User: The target is an HPr family phosphocarrier protein from Salipaludibacillus.

Target sequence: MKLSKDIQLNEPFNMSKVLKLVQLCSTFSSDIYIHKNMTAYNSKCVLGTANIIISMKENDHFFISADGSDAKEALDQVGAFFEKTGAESPVKV

Starting minibinder: SEEEEEAALSEQDRALVRMSRILMRGAERIERSGDPREMRAKRRVFKYLRRQVRKSKSPLVKRVFRRLKRKVRKYPGLATPELMADDN

All structures and binding outcomes here come from computer modelling, not measurement.

In the binder's third helix, Arg44 hydrogen-bonds to the target's Asn51 and rests against it. What does Arg44→Asn do?

Advisor: The modelled interaction gets much stronger, and this variant becomes the working design. Asn44 keeps the hydrogen bond to Asn51 but loses the packing. A short, neutral amide may make that bond more easily than a long, flexible arginine.

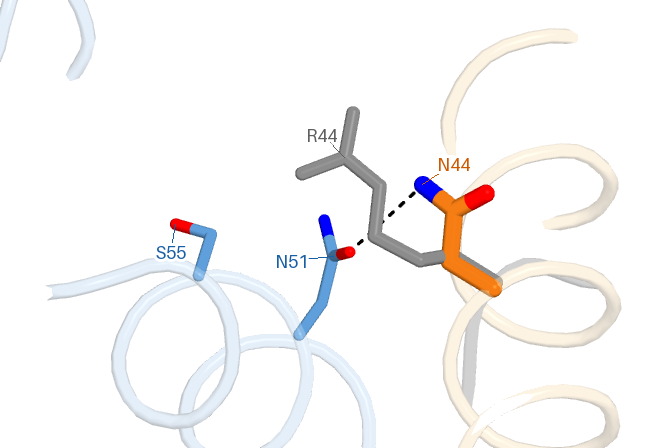
Arg44→Asn near the target's Asn51 and Ser55, with the old side chain gray, the new one orange and target residues blue. The close-ups each come from a single predicted structure, whose polar contacts are dashed; the text follows the consensus of the predictions, so the two can differ.

User: What if that hydrogen-bonding Asn44 is trimmed, with Asn44→Ala?

Advisor: The predicted interaction weakens sharply, and no reliable bound arrangement emerges. Alanine's methyl group cannot hydrogen-bond to the target's Asn51, which suggests that shortness alone is not enough.

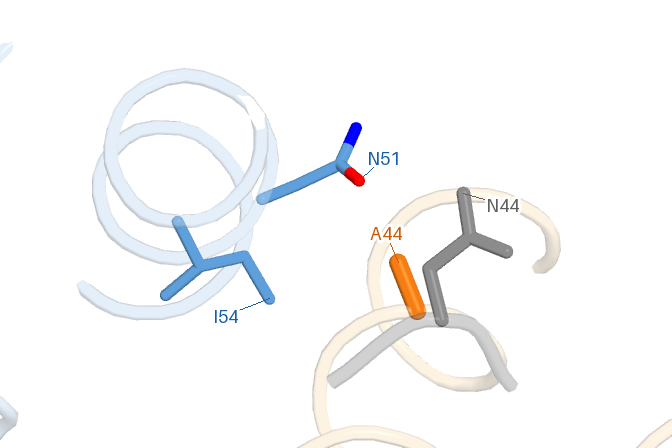
Asn44→Ala, laid onto the earlier design's pose, near the target's Asn51 and Ile54.

User: One turn away, the binder's Ala41 sits against the target's Leu47 and Asn51. How about Ala41→Ser?

Advisor: It makes the modelled interaction far weaker. Ser41 hydrogen-bonds to Asn51 and still touches it, but loses Leu47. The added bond apparently does not make up for the lost nonpolar contact.

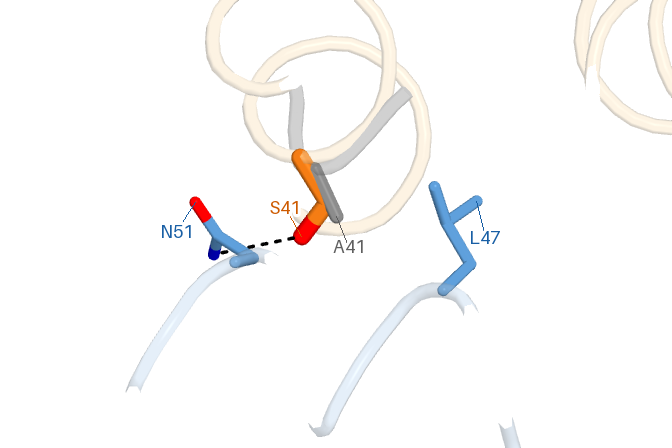
Ala41→Ser beside the target's Leu47 and Asn51.

User: In the binder's second helix, Ala15 lies against the target's Met15 and Ser16. What happens with Ala15→Glu?

Advisor: The modelled interaction is much weaker, and the binder's placement becomes uncertain. The site probably has too little room for a larger side chain, and burying a charge could add to the cost.

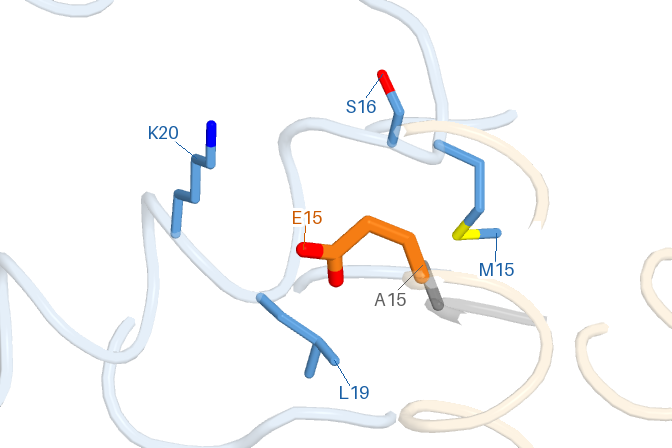
Ala15→Glu with the target's Met15, Ser16, Leu19 and Lys20.

User: The binder's Val45 touches the target's Leu47, Ala50 and Asn51. And Val45→Thr?

Advisor: Predicted binding weakens greatly, with no dependable pose. Threonine has nearly valine's shape but replaces a methyl with a hydroxyl, so the likely problem is polarity in a largely nonpolar spot.

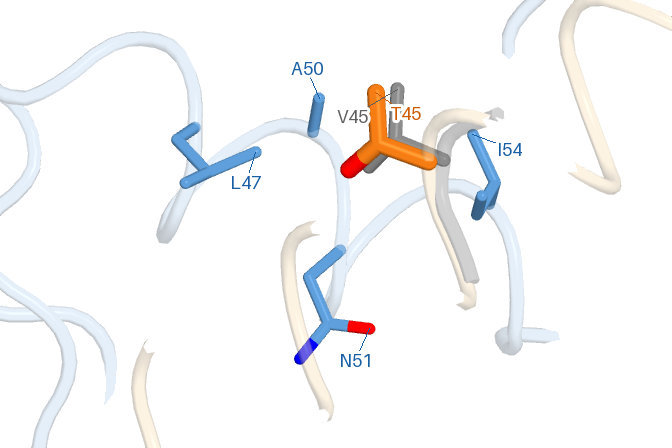
Val45→Thr, laid onto the earlier design's pose, near the target's Leu47, Ala50, Asn51 and Ile54.

User: The binder's Tyr48 rests on the target's Met15 and Ile54. What comes of Tyr48→Arg?

Advisor: A much weaker modelled interaction. Arg48 touches Ile54 and hydrogen-bonds to its backbone, but leaves Met15. The binder's Leu23 gains contact with the target's Leu47, while the binder's Gln12 loses its hold on target residues 14 to 16. Without the broad ring, the binder seems to sit differently.

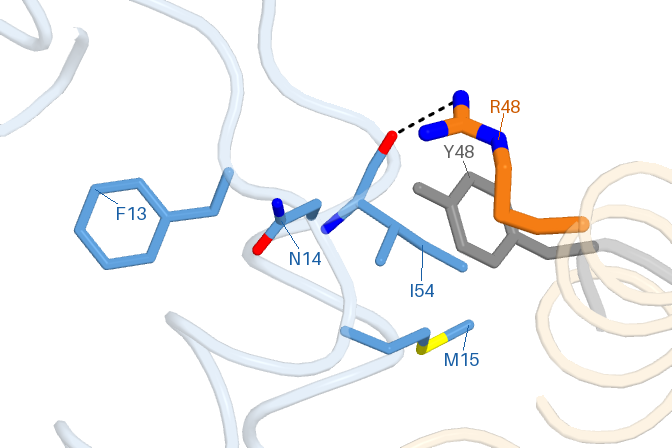
Tyr48→Arg with the target's Phe13, Asn14, Met15 and Ile54.

User: The binder's Met19 contacts the target's Met15, Leu19 and Val46. How does Met19→Trp fare?

Advisor: The modelled interaction weakens considerably. Trp19 keeps those partners, adds the target's Val18 and Ala50, and hydrogen-bonds to the Met15 backbone. Elsewhere, the binder's Glu11 gains the target's Ser16 and its Leu49 gains Met15, but its Gln12 again loses target residues 14 to 16. The bulky ring may pry that part of the helix away.

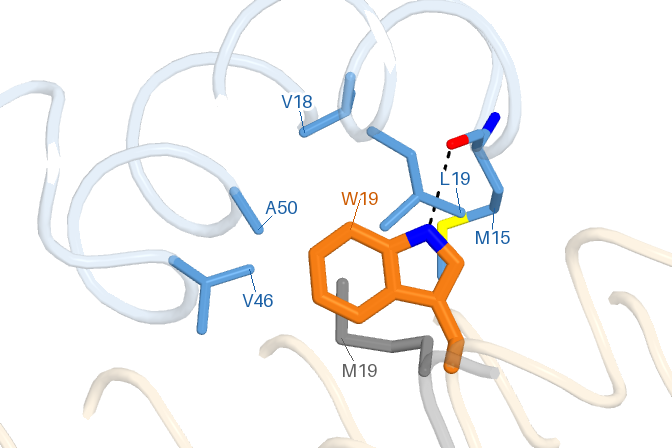
Met19→Trp among the target's Met15, Val18, Leu19, Val46 and Ala50.

User: That Gln12 touches the target's Asn14 and hydrogen-bonds to the backbone of Met15 and Ser16. What about Gln12→Glu?

Advisor: The modelled interaction gets stronger, and the swap joins Asn44 in the working design. Glu12 retains those contacts, adds a hydrogen bond to Asn14 and leans against Met15. These residues mark the start of a target helix, where free backbone NH groups probably suit a negative charge.

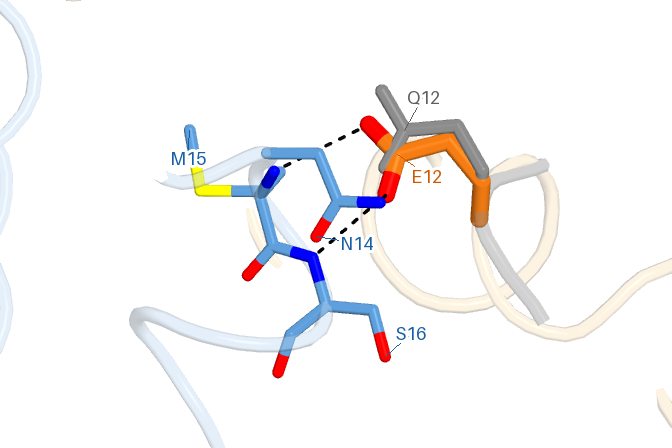
Gln12→Glu beside the target's Asn14, Met15 and Ser16.

User: Next door, the binder's Glu11 forms a salt bridge with the target's Lys20. What does Glu11→Gln change?

Advisor: The predicted interaction is about the same, so Glu11 stays. Gln11 hydrogen-bonds to Lys20, suggesting that a neutral polar partner serves about as well as a charged one.

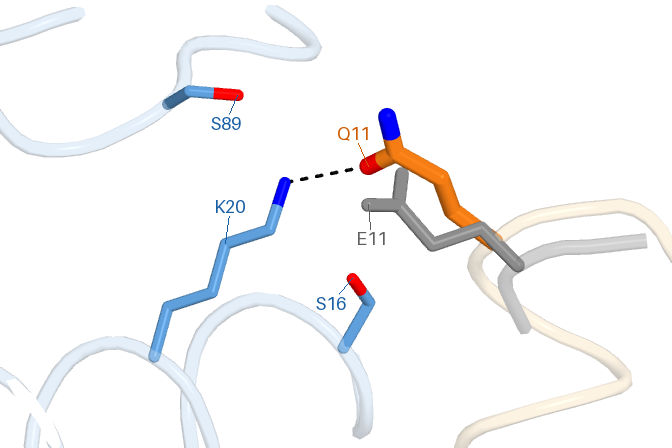
Glu11→Gln with the target's Ser16, Lys20 and Ser89.

User: Back at the binder's Tyr48, on the target's Met15 and Ile54, what does Tyr48→Met do?

Advisor: It greatly weakens the modelled interaction. Met48 reaches only Ile54, and the binder's Glu12 loses its contacts with Met15 and the Ser16 backbone. A slender nonpolar chain apparently cannot cover the same surface as the ring.

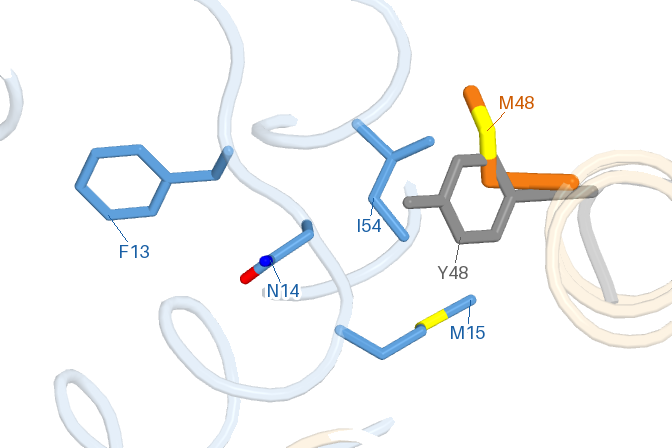
Tyr48→Met with the target's Phe13, Asn14, Met15 and Ile54.

User: The binder's Arg37 only grazes the target's Thr39. What about reversing its charge with Arg37→Glu?

Advisor: The modelled interaction hardly changes, and Arg37 is kept. Glu37 makes no lasting contact with the target, so this position probably lies too near the edge for its charge to matter much.

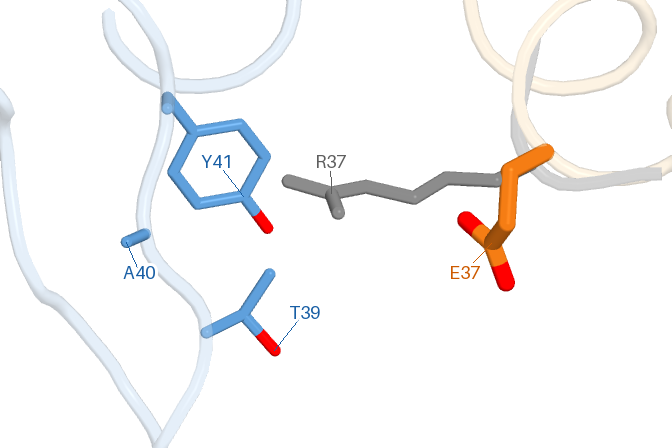
Arg37→Glu near the target's Thr39, Ala40 and Tyr41.

User: Suppose the binder's ring on the target's Met15 and Ile54 gives way to a branched chain, Tyr48→Ile?

Advisor: Predicted binding becomes far weaker. Ile48 holds Ile54 but misses Met15. The binder's Glu12 also loses Met15, and its Ala41 loses the target's Leu47. Isoleucine is likely too short to span the site.

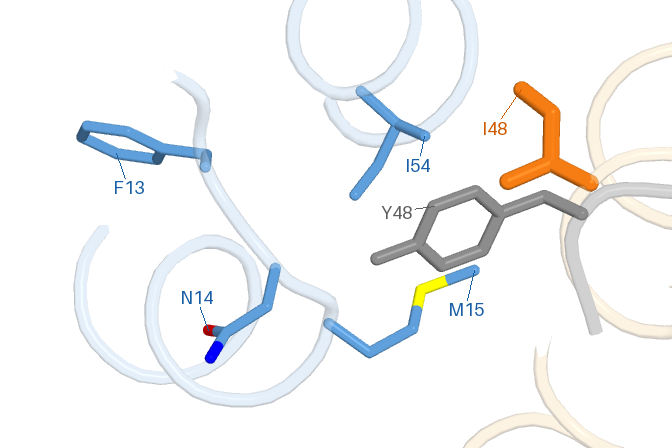
Tyr48→Ile with the target's Phe13, Asn14, Met15 and Ile54.

User: The binder's Glu38 just brushes the target's Leu47. And Glu38→Gln?

Advisor: There is no real change in the modelled interaction, and the swap is not carried forward. Gln38 brushes Leu47 just as lightly, so the charge seems to contribute little.

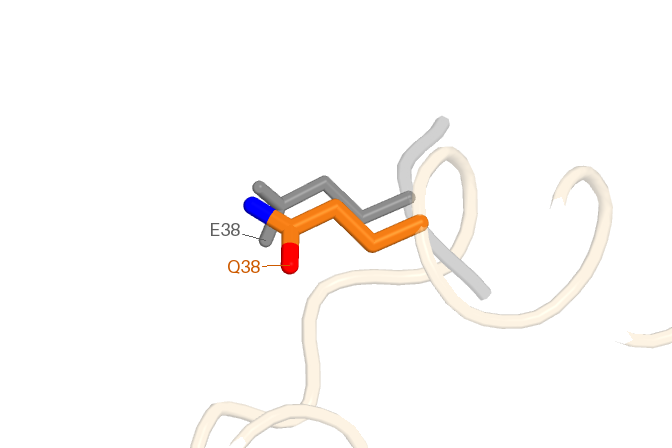
Glu38→Gln, with no target residue close enough to be drawn.

User: How does Tyr48→Leu do in the binder's spot against the target's Met15 and Ile54?

Advisor: The modelled interaction is much weaker. Leu48 touches only Ile54, while the binder's Glu12 stops packing against Met15 and its Ala41 comes off the target's Leu47. Every replacement tried here loses Met15, which suggests that tyrosine's reach across both residues steadies the wider interface.

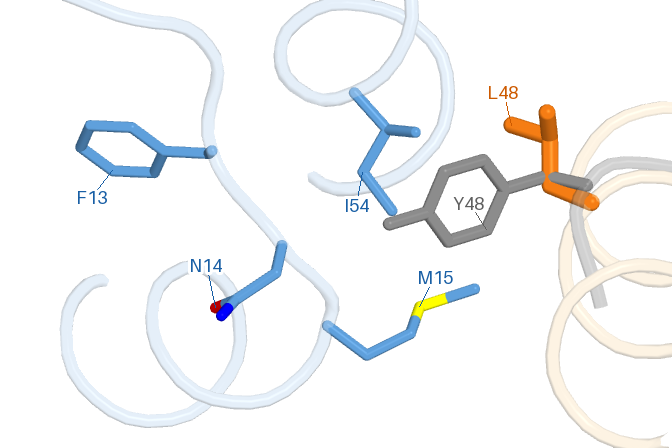
Tyr48→Leu with the target's Phe13, Asn14, Met15 and Ile54.

User: In the working design, the binder's Met19 lies against the target's Met15 and Val46. What happens with Met19→Leu?

Advisor: The modelled interaction weakens, though less than with tryptophan. The new leucine keeps Met15 but loses Val46. Methionine's long, flexible chain plausibly reaches both without tryptophan's bulk.

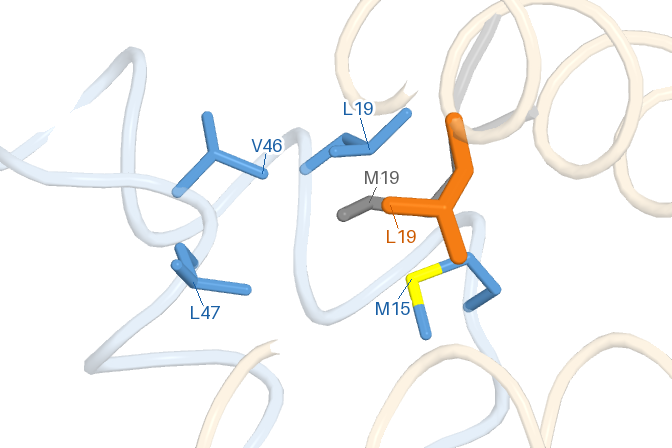
Met19→Leu with the target's Met15, Leu19, Val46 and Leu47.

User: Returning to the binder's Ala15, against the target's Met15 and Ser16, what does Ala15→Trp give?

Advisor: A large weakening of the predicted interaction. Trp15 touches both residues and hydrogen-bonds to the Met15 backbone. However, the binder's Glu11 loses its salt bridge to the target's Lys20, and its Glu12 loses Asn14. The ring probably crowds its neighbours out of position.

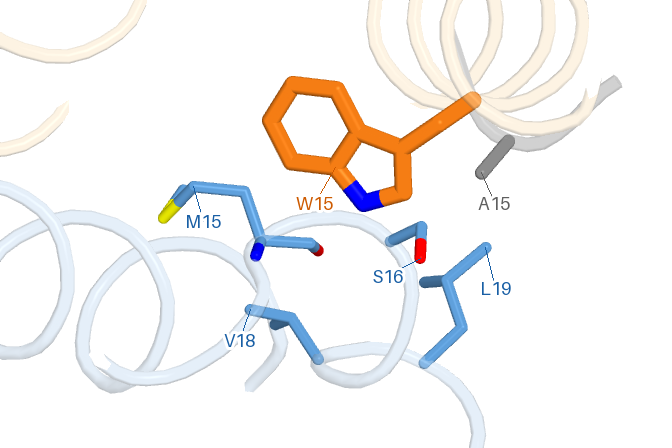
Ala15→Trp with the target's Met15, Ser16, Val18 and Leu19.

User: And Ala15→Leu, facing the same Met15 and Ser16 of the target?

Advisor: The modelled interaction gets far weaker, and the binder has no convincing pose. Charged, aromatic and aliphatic replacements all fare poorly here, pointing to size as the shared problem.

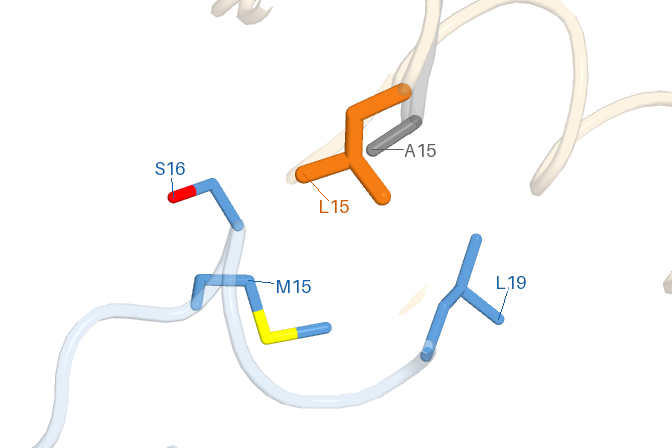
Ala15→Leu with the target's Met15, Ser16 and Leu19.

User: The binder's Leu49 makes only glancing contact with the target's Met15. What about Leu49→Met?

Advisor: Predicted binding holds about level, so Leu49 remains. Met49 is just as marginal a contact, and either nonpolar chain seems acceptable.

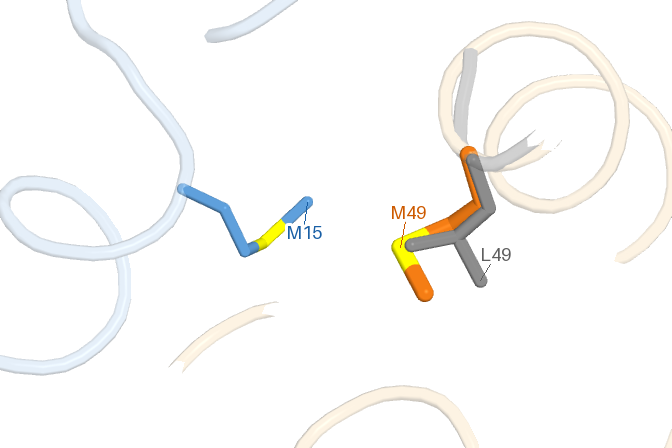
Leu49→Met near the target's Met15.

User: The binder's Lys42 rests against the target's Leu47. What does Lys42→Phe do?

Advisor: The modelled interaction strengthens, and Phe42 enters the working design. It only skims Leu47, so the contacts do not explain the gain.

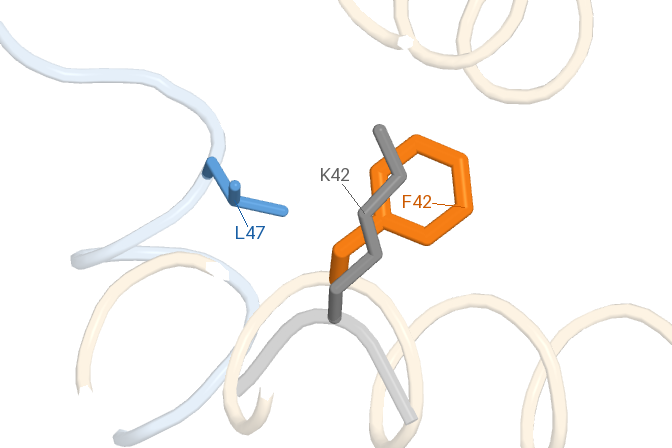
Lys42→Phe near the target's Leu47.

User: Which design comes out best, and what does this target want from a binder?

Advisor: The best carries Gln12→Glu, Lys42→Phe and Arg44→Asn. Its modelled interaction is much stronger than the starting design's, and its interface is confidently predicted.

Final sequence: SEEEEEAALSEEDRALVRMSRILMRGAERIERSGDPREMRAFRNVFKYLRRQVRKSKSPLVKRVFRRLKRKVRKYPGLATPELMADDN

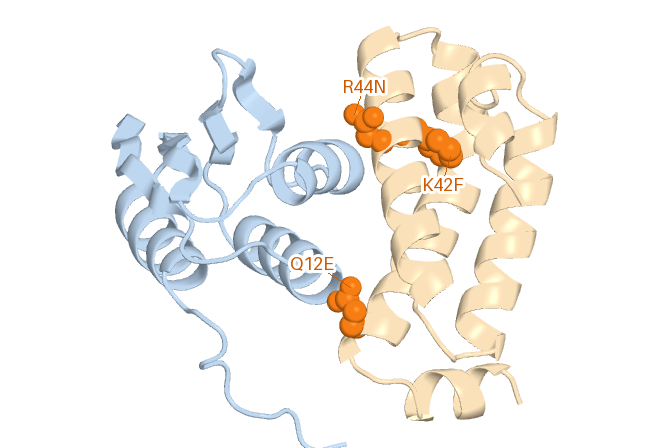
The whole final complex, with the target pale blue, the binder pale orange and side chains that differ from the start as orange spheres.

The predictions favor two binder helices covering the target's nonpolar patch of Met15, Val46, Leu47, Ala50 and Ile54. On the binder, that means a tyrosine at 48 spanning Met15 and Ile54, a flexible methionine at 19 reaching Met15 and Val46, a nonpolar valine at 45, and small alanines at 15 and 41.

Around this core, they favor an acidic side chain at binder position 12 for the target's Asn14 and nearby backbone, and a short amide at 44 for its Asn51. Phenylalanine is preferred to lysine at 42, for unclear reasons, while positions 11, 37, 38 and 49 tolerate the swaps tried.

The predictions argue against bulk at binder position 15, hydroxyls at 41 or 45, a bulky or branched chain at 19, and giving up the ring at 48 or the hydrogen bond at 44. They also disfavor gaining a local contact at the expense of those already holding the helices in place.